# Recognition of a Clostridium DUF7479 domain by a minibinder

The target was a DUF7479 domain-containing protein from Clostridium, possibly a single domain of it. All structures and effects on binding described here were computed, not measured.

Target sequence: MKVICEECKKDFQATNDMIKVNYLGSMKTEVTYNCPNCGQKFIVGVMSTKARKLKRAMEKLRIVIDEKLRKGYKECNEQKVVKDLGDQLLAEMNKYSRGDK

Starting binder, 78 residues: QSVEERLREFFKSERGKVSKLMQEMFDDMEKTIDELSGKASEKEIRKALKRKLRYYAAMNINGEGAVIIVIYQIINSN

In silico complex, binder last:
Amino acid sequence: MKVICEECKKDFQATNDMIKVNYLGSMKTEVTYNCPNCGQKFIVGVMSTKARKLKRAMEKLRIVIDEKLRKGYKECNEQKVVKDLGDQLLAEMNKYSRGDK
Amino acid sequence: QSVEERLREFFKSERGKVSKLMQEMFDDMEKTIDELSGKASEKEIRKALKRKLRYYAAMNINGEGAVIIVIYQIINSN
Repeated sequence: MKVICEECKKDFQATNDMIKVNYLGSMKTEVTYNCPNCGQKFIVGVMSTKARKLKRAMEKLRIVIDEKLRKGYKECNEQKVVKDLGDQLLAEMNKYSRGDK
Repeated sequence: QSVEERLREFFKSERGKVSKLMQEMFDDMEKTIDELSGKASEKEIRKALKRKLRYYAAMNINGEGAVIIVIYQIINSN
């Protein structure tokens, strides 16, 4: 997939492995990519420790949900829990996503 | 071509090639665009889409980073 870097205006091929998770300190992780031409870092989002824990809980529940739905369940209680955790994750990430000052 | 048009074209092009999580993101972003189109400024729409992208980038357990990068670039383009 071809994109144009907003900083240097040169194009590059976006690849899946360009997304990095960088630890900023004990409590925060950033999700980034770098332009391969000029090196400019672009911050897609920031995750607190709470956000990372919410993400992991949701991942585990999605596996359980997928298994139950495959077995013929129309719905399951885990779907409601995942939705609630998702709302919490979105709120948590919005606390720390002022990187575009 | 507007950010909304560029995103819809990208979503249409990639929908059959991406995971269910990315398809959910495409649907969620199109719904956001539909709800805000004609009611909110371009800046407000971009801000709402950026918030959605942060969530899905955090949930990107399948490593579909290229999709995230393209959407980020479109939302933040001039």

The binder sat mainly on its third and fourth helices. Helix 3 lay against the target's helical Met58, Leu89, Leu90 and Met93 and reached its strand residue Val44. Helix 4 covered the target's Met1, Phe12, Tyr33 and Phe42, with backbone hydrogen bonds to Asn16. From helix 2, binder Glu24 formed a salt bridge with target Arg62.

Every mutation was made in the binder and judged against the best design so far, called the template.

## Trial 1: Glu14Gln

Incorporating Glu14Gln was predicted to leave affinity essentially unaltered. Both side chains on helix 1 only grazed target Met1, so the charge apparently mattered little.

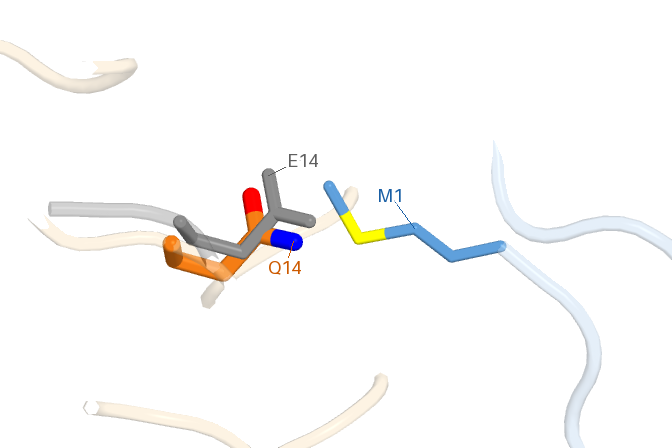
Glu14Gln beside target Met1, with the old side chain in gray, the new one in orange and target residues in blue. The close-ups each come from a single predicted structure, whose polar contacts are dashed; the text goes by what most predictions agree on, which may be fewer bonds.

## Trial 2: Arg51Gln, Ala58Ile, Ile69Ser

My read on Arg51Gln, Ala58Ile and Ile69Ser: probably a large loss in predicted affinity. On helix 4, Ile69 had packed against target Phe12, Ala14, Met18, Ile19 and Tyr33, whereas serine kept only Tyr33. On helix 3, Gln51 loosened the contact with target Asn94, and Ile58 added one with target Lys55. A small polar residue in a hydrophobic patch was a plausible culprit, though it was not tested alone.

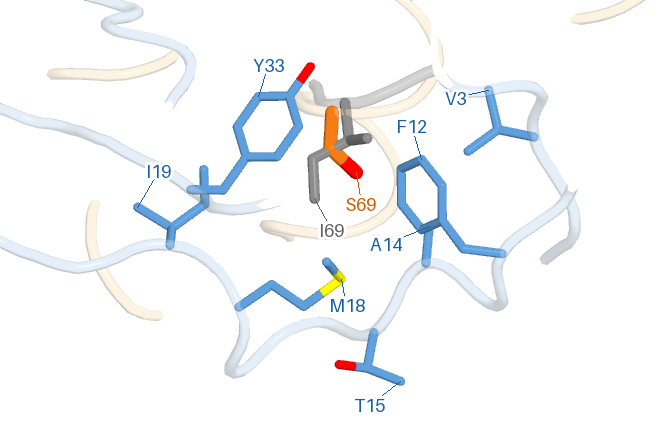
Ile69Ser with target Phe12, Ala14, Met18, Ile19 and Tyr33.

## Trial 3: Ala57Arg

Predicted affinity for the target after Ala57Arg: sharply reduced. Alanine on helix 3 had scarcely reached target Val44. Arginine packed against it and hydrogen-bonded to its backbone, but binder Leu53 and Ile68 lost their hold on that valine. The long, charged side chain may have crowded the site.

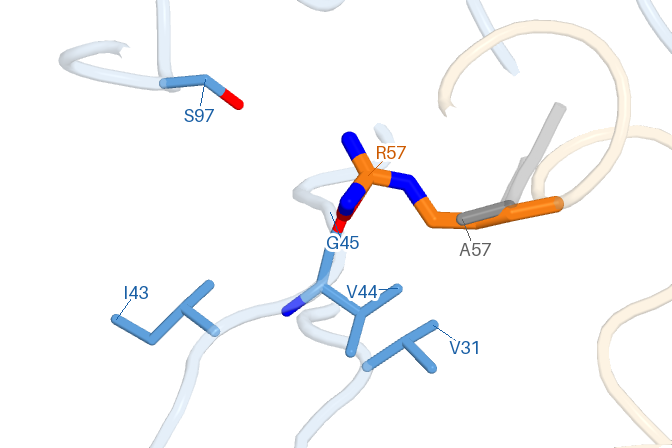
Ala57Arg near target Val31, Ile43, Val44 and Gly45.

## Trial 4: Lys50Arg, Ile61Glu, Asn62Gly

Incorporating Lys50Arg, Ile61Glu and Asn62Gly made no real difference to computed affinity. In the loop after helix 3, position 61 traded packing on target Glu59 for packing on target Val21 and a salt bridge with target Lys55. Arg50 lost a faint contact with target Asp100, and position 62 had no steady partner before or after. The new ion pair brought no net benefit in this combination.

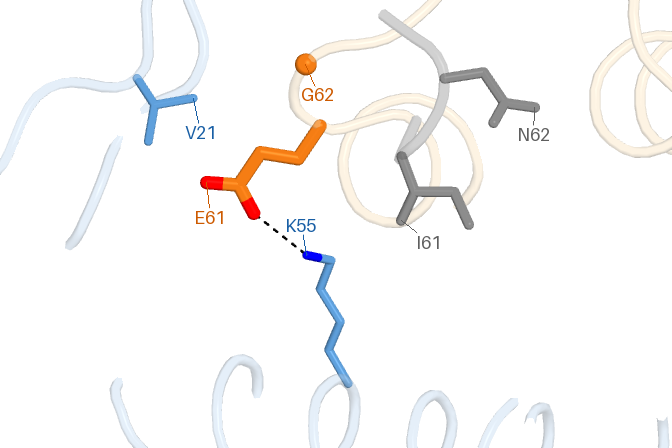
Ile61Glu and Asn62Gly with target Val21 and Lys55, the old binder superimposed on the new pose.

## Trial 5: Ile69Val

My read on Ile69Val: probably no real difference in modelled affinity. Valine gave up target Met18 but retained Phe12, Ala14, Ile19 and Tyr33. A slightly smaller hydrophobic side chain seemed sufficient for this patch.

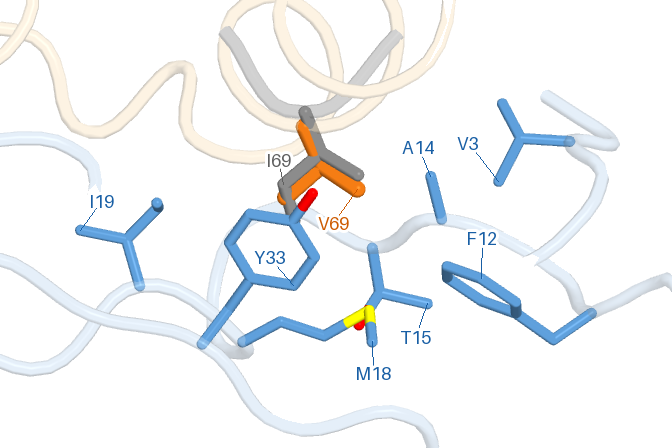
Ile69Val with target Phe12, Ala14, Met18, Ile19 and Tyr33.

## Trial 6: Gly65Ser

Expected affinity after Gly65Ser: about the same. At the start of helix 4, serine kept the backbone hydrogen bond to target Asn16, added one from its side chain, and packed on Asn16 and Ile19. Binder Leu53 and Ile68 left target Val44, perhaps offsetting this. Since the same contacts vanished in trial 3, their loss alone probably did not explain the drop there.

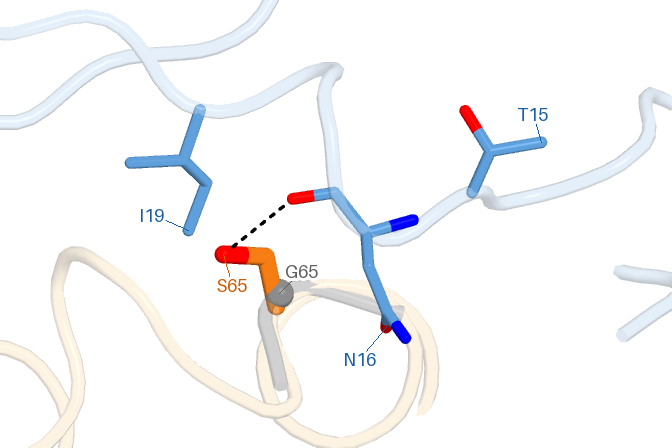
Gly65Ser beside target Thr15, Asn16 and Ile19.

## Trial 7: Lys52Arg, Tyr55Lys, Glu64Asp

Incorporating Lys52Arg, Tyr55Lys and Glu64Asp was predicted to boost affinity, and this design became the template. On helix 3, the new Lys55 lost tyrosine's contact with target Met58 but still packed on Gly86, Leu89 and Leu90, presumably through its aliphatic stem. Arg52 newly brushed target Leu90, while loop residue 64 continued to graze target Asn16. Binder Arg54 gained a hydrogen bond to the backbone of target Val44. No single mutation could be credited.

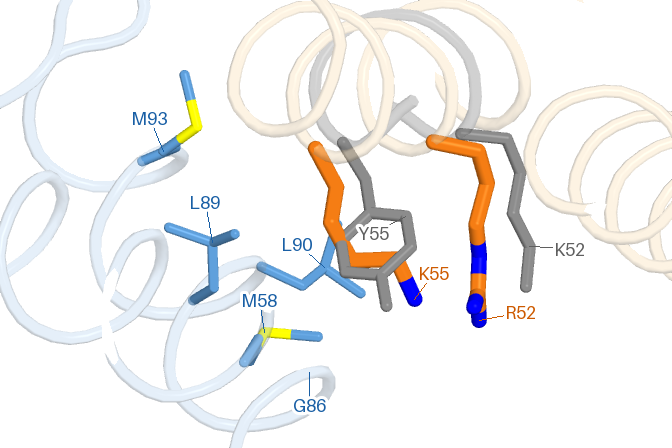
Tyr55Lys and Lys52Arg with target Met58, Gly86, Leu89 and Leu90.

## Trial 8: Lys43Arg, Arg52Leu, Ile61Met

My read on Lys43Arg, Arg52Leu and Ile61Met: probably no change in predicted affinity. Arg43 lost a marginal contact with target Lys101, and Leu52 brushed target Leu90 as arginine had. Met61 kept target Val21 while exchanging Val31 for Lys55. These positions appeared tolerant.

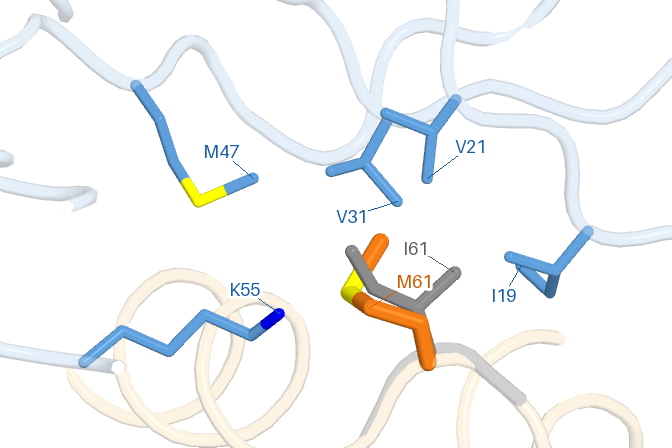
Ile61Met with target Val21, Val31 and Lys55.

## Trial 9: Gly65Ser

Computed affinity after Gly65Ser on the new template: essentially unchanged. Serine again kept the backbone bond to target Asn16 and added packing on Asn16 and Ile19, while binder Ile68 left target Val44. The backbone bond, available to either residue, seemed more relevant than the side chain.

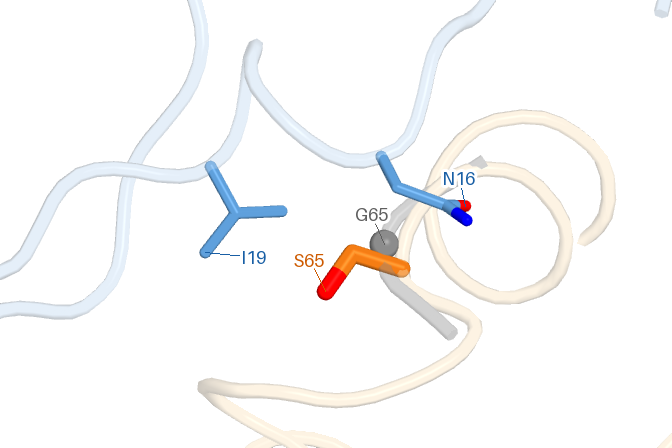
Gly65Ser beside target Asn16 and Ile19.

## Trial 10: Met59Phe

Incorporating Met59Phe was not predicted to alter affinity appreciably. The ring on helix 3 retained target Met58 and Leu89 and also reached target Lys55. Binder Arg54 shifted its contacts from target Val44 and Gly45 toward Asn94, suggesting that the added bulk rearranged the interface without improving it.

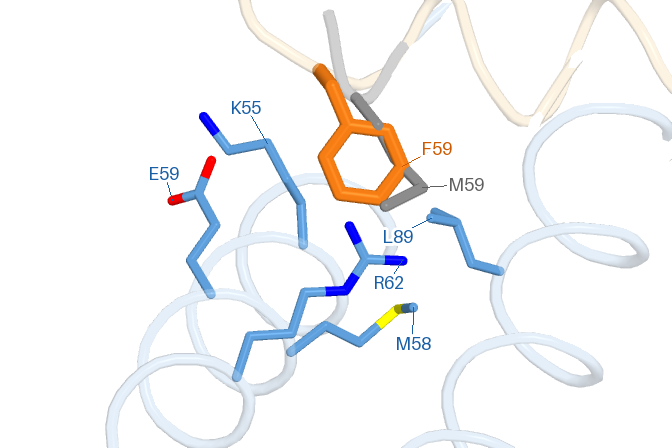
Met59Phe with target Lys55, Met58 and Leu89.

## Trial 11: Asn62Gly

My read on Asn62Gly alone: probably a gain in predicted affinity, and it was carried forward into the template. Neither residue had a steady target contact. Elsewhere, binder Ile61 gained packing on target Lys55 and binder Gln73 on target Phe42, although Arg54 lost its bond to target Val44.

Glycine's backbone freedom may have let the loop seat its neighbours better. The same mutation gave no net gain in trial 4, so its value apparently depended on context.

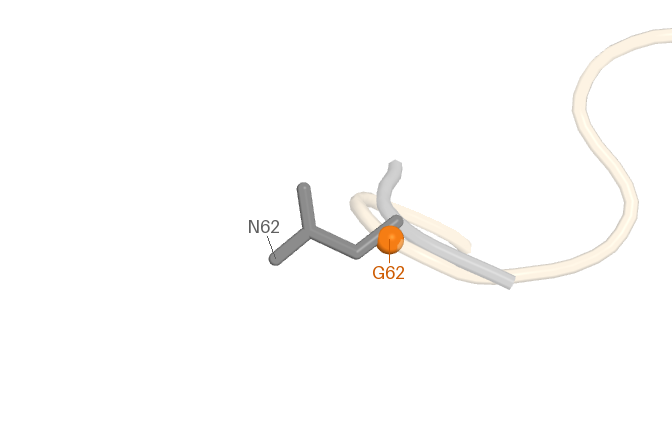
Asn62Gly, with no target residue close enough to be drawn.

## Trial 12: Glu14Asp, Leu21Ser, Tyr72Leu

Modelled affinity after Glu14Asp, Leu21Ser and Tyr72Leu: reduced. On helix 4, Leu72 kept target Tyr33 and Val44 but lost Phe42 and tyrosine's hydrogen bond to the Ile43 backbone. Ser21 on helix 2 no longer packed on target Arg62, and Asp14 only grazed target Met1. Each smaller side chain gave up contact, so any could have contributed.

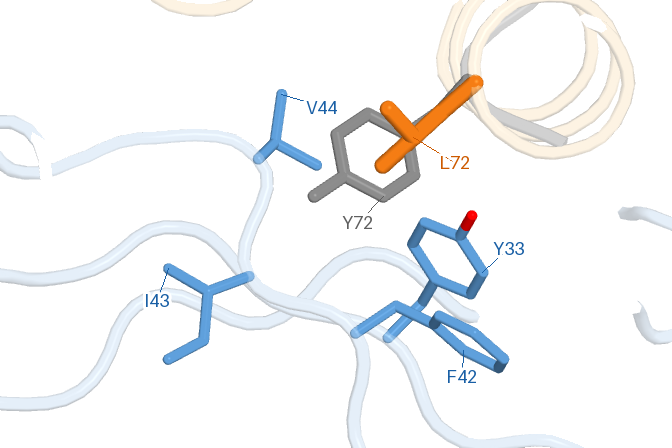
Tyr72Leu with target Tyr33, Phe42, Ile43 and Val44.

## Trial 13: Leu53Asn, Ala58Asp, Asp64Thr

Incorporating Leu53Asn, Ala58Asp and Asp64Thr was predicted to reduce affinity greatly. Asn53 largely withdrew from target Val44. Asp58 kept target Met47 but lost Met93, gaining packing and a backbone hydrogen bond with target Lys55. Thr64 changed little, while the salt bridge from binder Glu24 to target Arg62 disappeared. Polar groups against hydrophobic residues probably carried a desolvation cost, though the mutations were not separated.

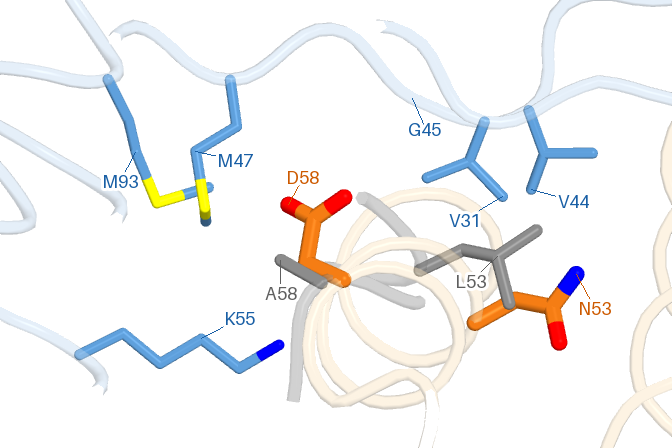
Ala58Asp and Leu53Asn with target Val44, Met47, Lys55 and Met93.

## Trial 14: Met59Leu

My read on Met59Leu: probably no real difference in expected affinity. Leucine packed on target Lys55, Met58 and Leu89 just as methionine had. Together with trial 10, this suggested that the site accepted hydrophobic side chains of varied shape.

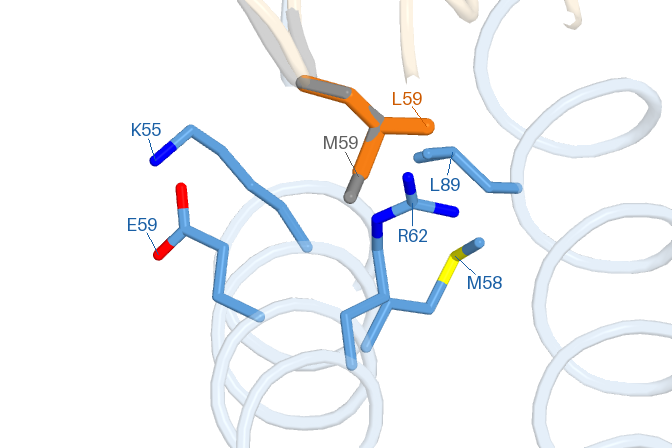
Met59Leu with target Lys55, Met58 and Leu89.

## Trial 15: Glu24Gly

Predicted affinity after Glu24Gly: greatly reduced. Glycine abolished the salt bridge with target Arg62, and binder Ile61 lost target Met47. The ion pair was probably an important anchor, although glycine may also have destabilized helix 2.

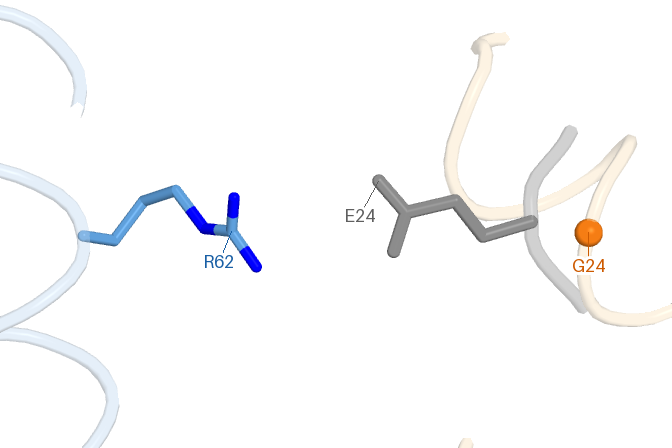
Glu24Gly opposite target Arg62.

## Trial 16: Lys55Tyr, Gly63Glu, Tyr72His

Incorporating Lys55Tyr, Gly63Glu and Tyr72His lowered computed affinity. His72 retained packing on target Tyr33, Phe42 and Val44, but swapped the hydrogen bond to the Ile43 backbone for one to Tyr33. Tyr55 touched the same target residues as lysine. Glu63 gained a backbone bond to target Asn16, while binder Ile61 lost target Met47 and Lys55. A less flexible loop or the exchanged bond at position 72 might have been responsible.

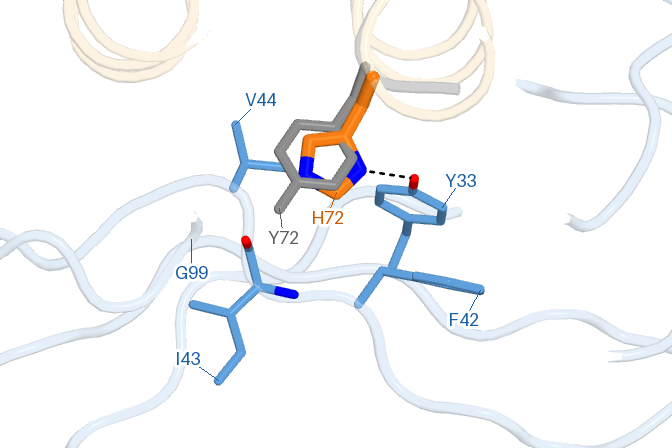
Tyr72His with target Tyr33, Phe42, Ile43 and Val44.

## The final design

The best design came from trial 11 and carried Lys52Arg, Tyr55Lys, Asn62Gly and Glu64Asp. It was predicted to be far better than the start, with a confidently modelled interface.

Final sequence: QSVEERLREFFKSERGKVSKLMQEMFDDMEKTIDELSGKASEKEIRKALKRRLRKYAAMNIGGDGAVIIVIYQIINSN

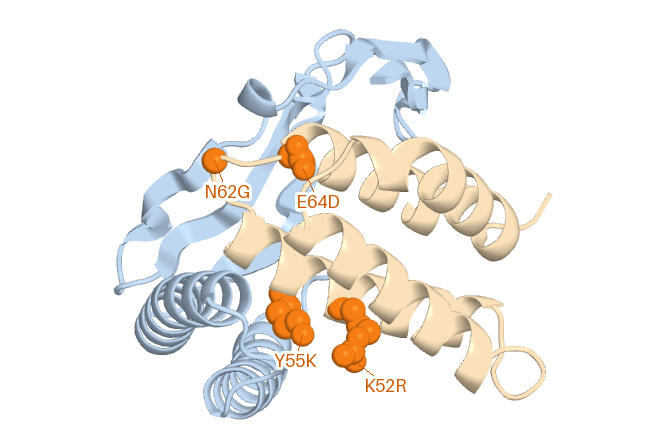
The final complex, with the target in pale blue, the binder in pale orange and side chains differing from the start as orange spheres.

## What the target wanted from a binder

The predictions favored an acidic residue at binder position 24 facing target Arg62, and hydrophobic packing along helices 3 and 4. Position 69 accepted isoleucine or valine against the target's Phe12 and Tyr33, and position 59 accepted methionine, leucine or phenylalanine against its Met58 and Leu89. The start of helix 4 bonded to target Asn16 with either glycine or serine at 65, and the preceding loop did best with glycine at 62.

On evidence from combined mutations, the predictions also favored Tyr72 for its ring and its bond to target Ile43, Leu53 against target Val44, a small Ala58 against target Met47 and Met93, and the trio of Arg52, Lys55 and Asp64.

They argued against arginine in place of Ala57, glycine at 24 and, less certainly, polar residues at 53, 58 or 69. An extra hydrogen bond or salt bridge did not by itself assure a predicted gain.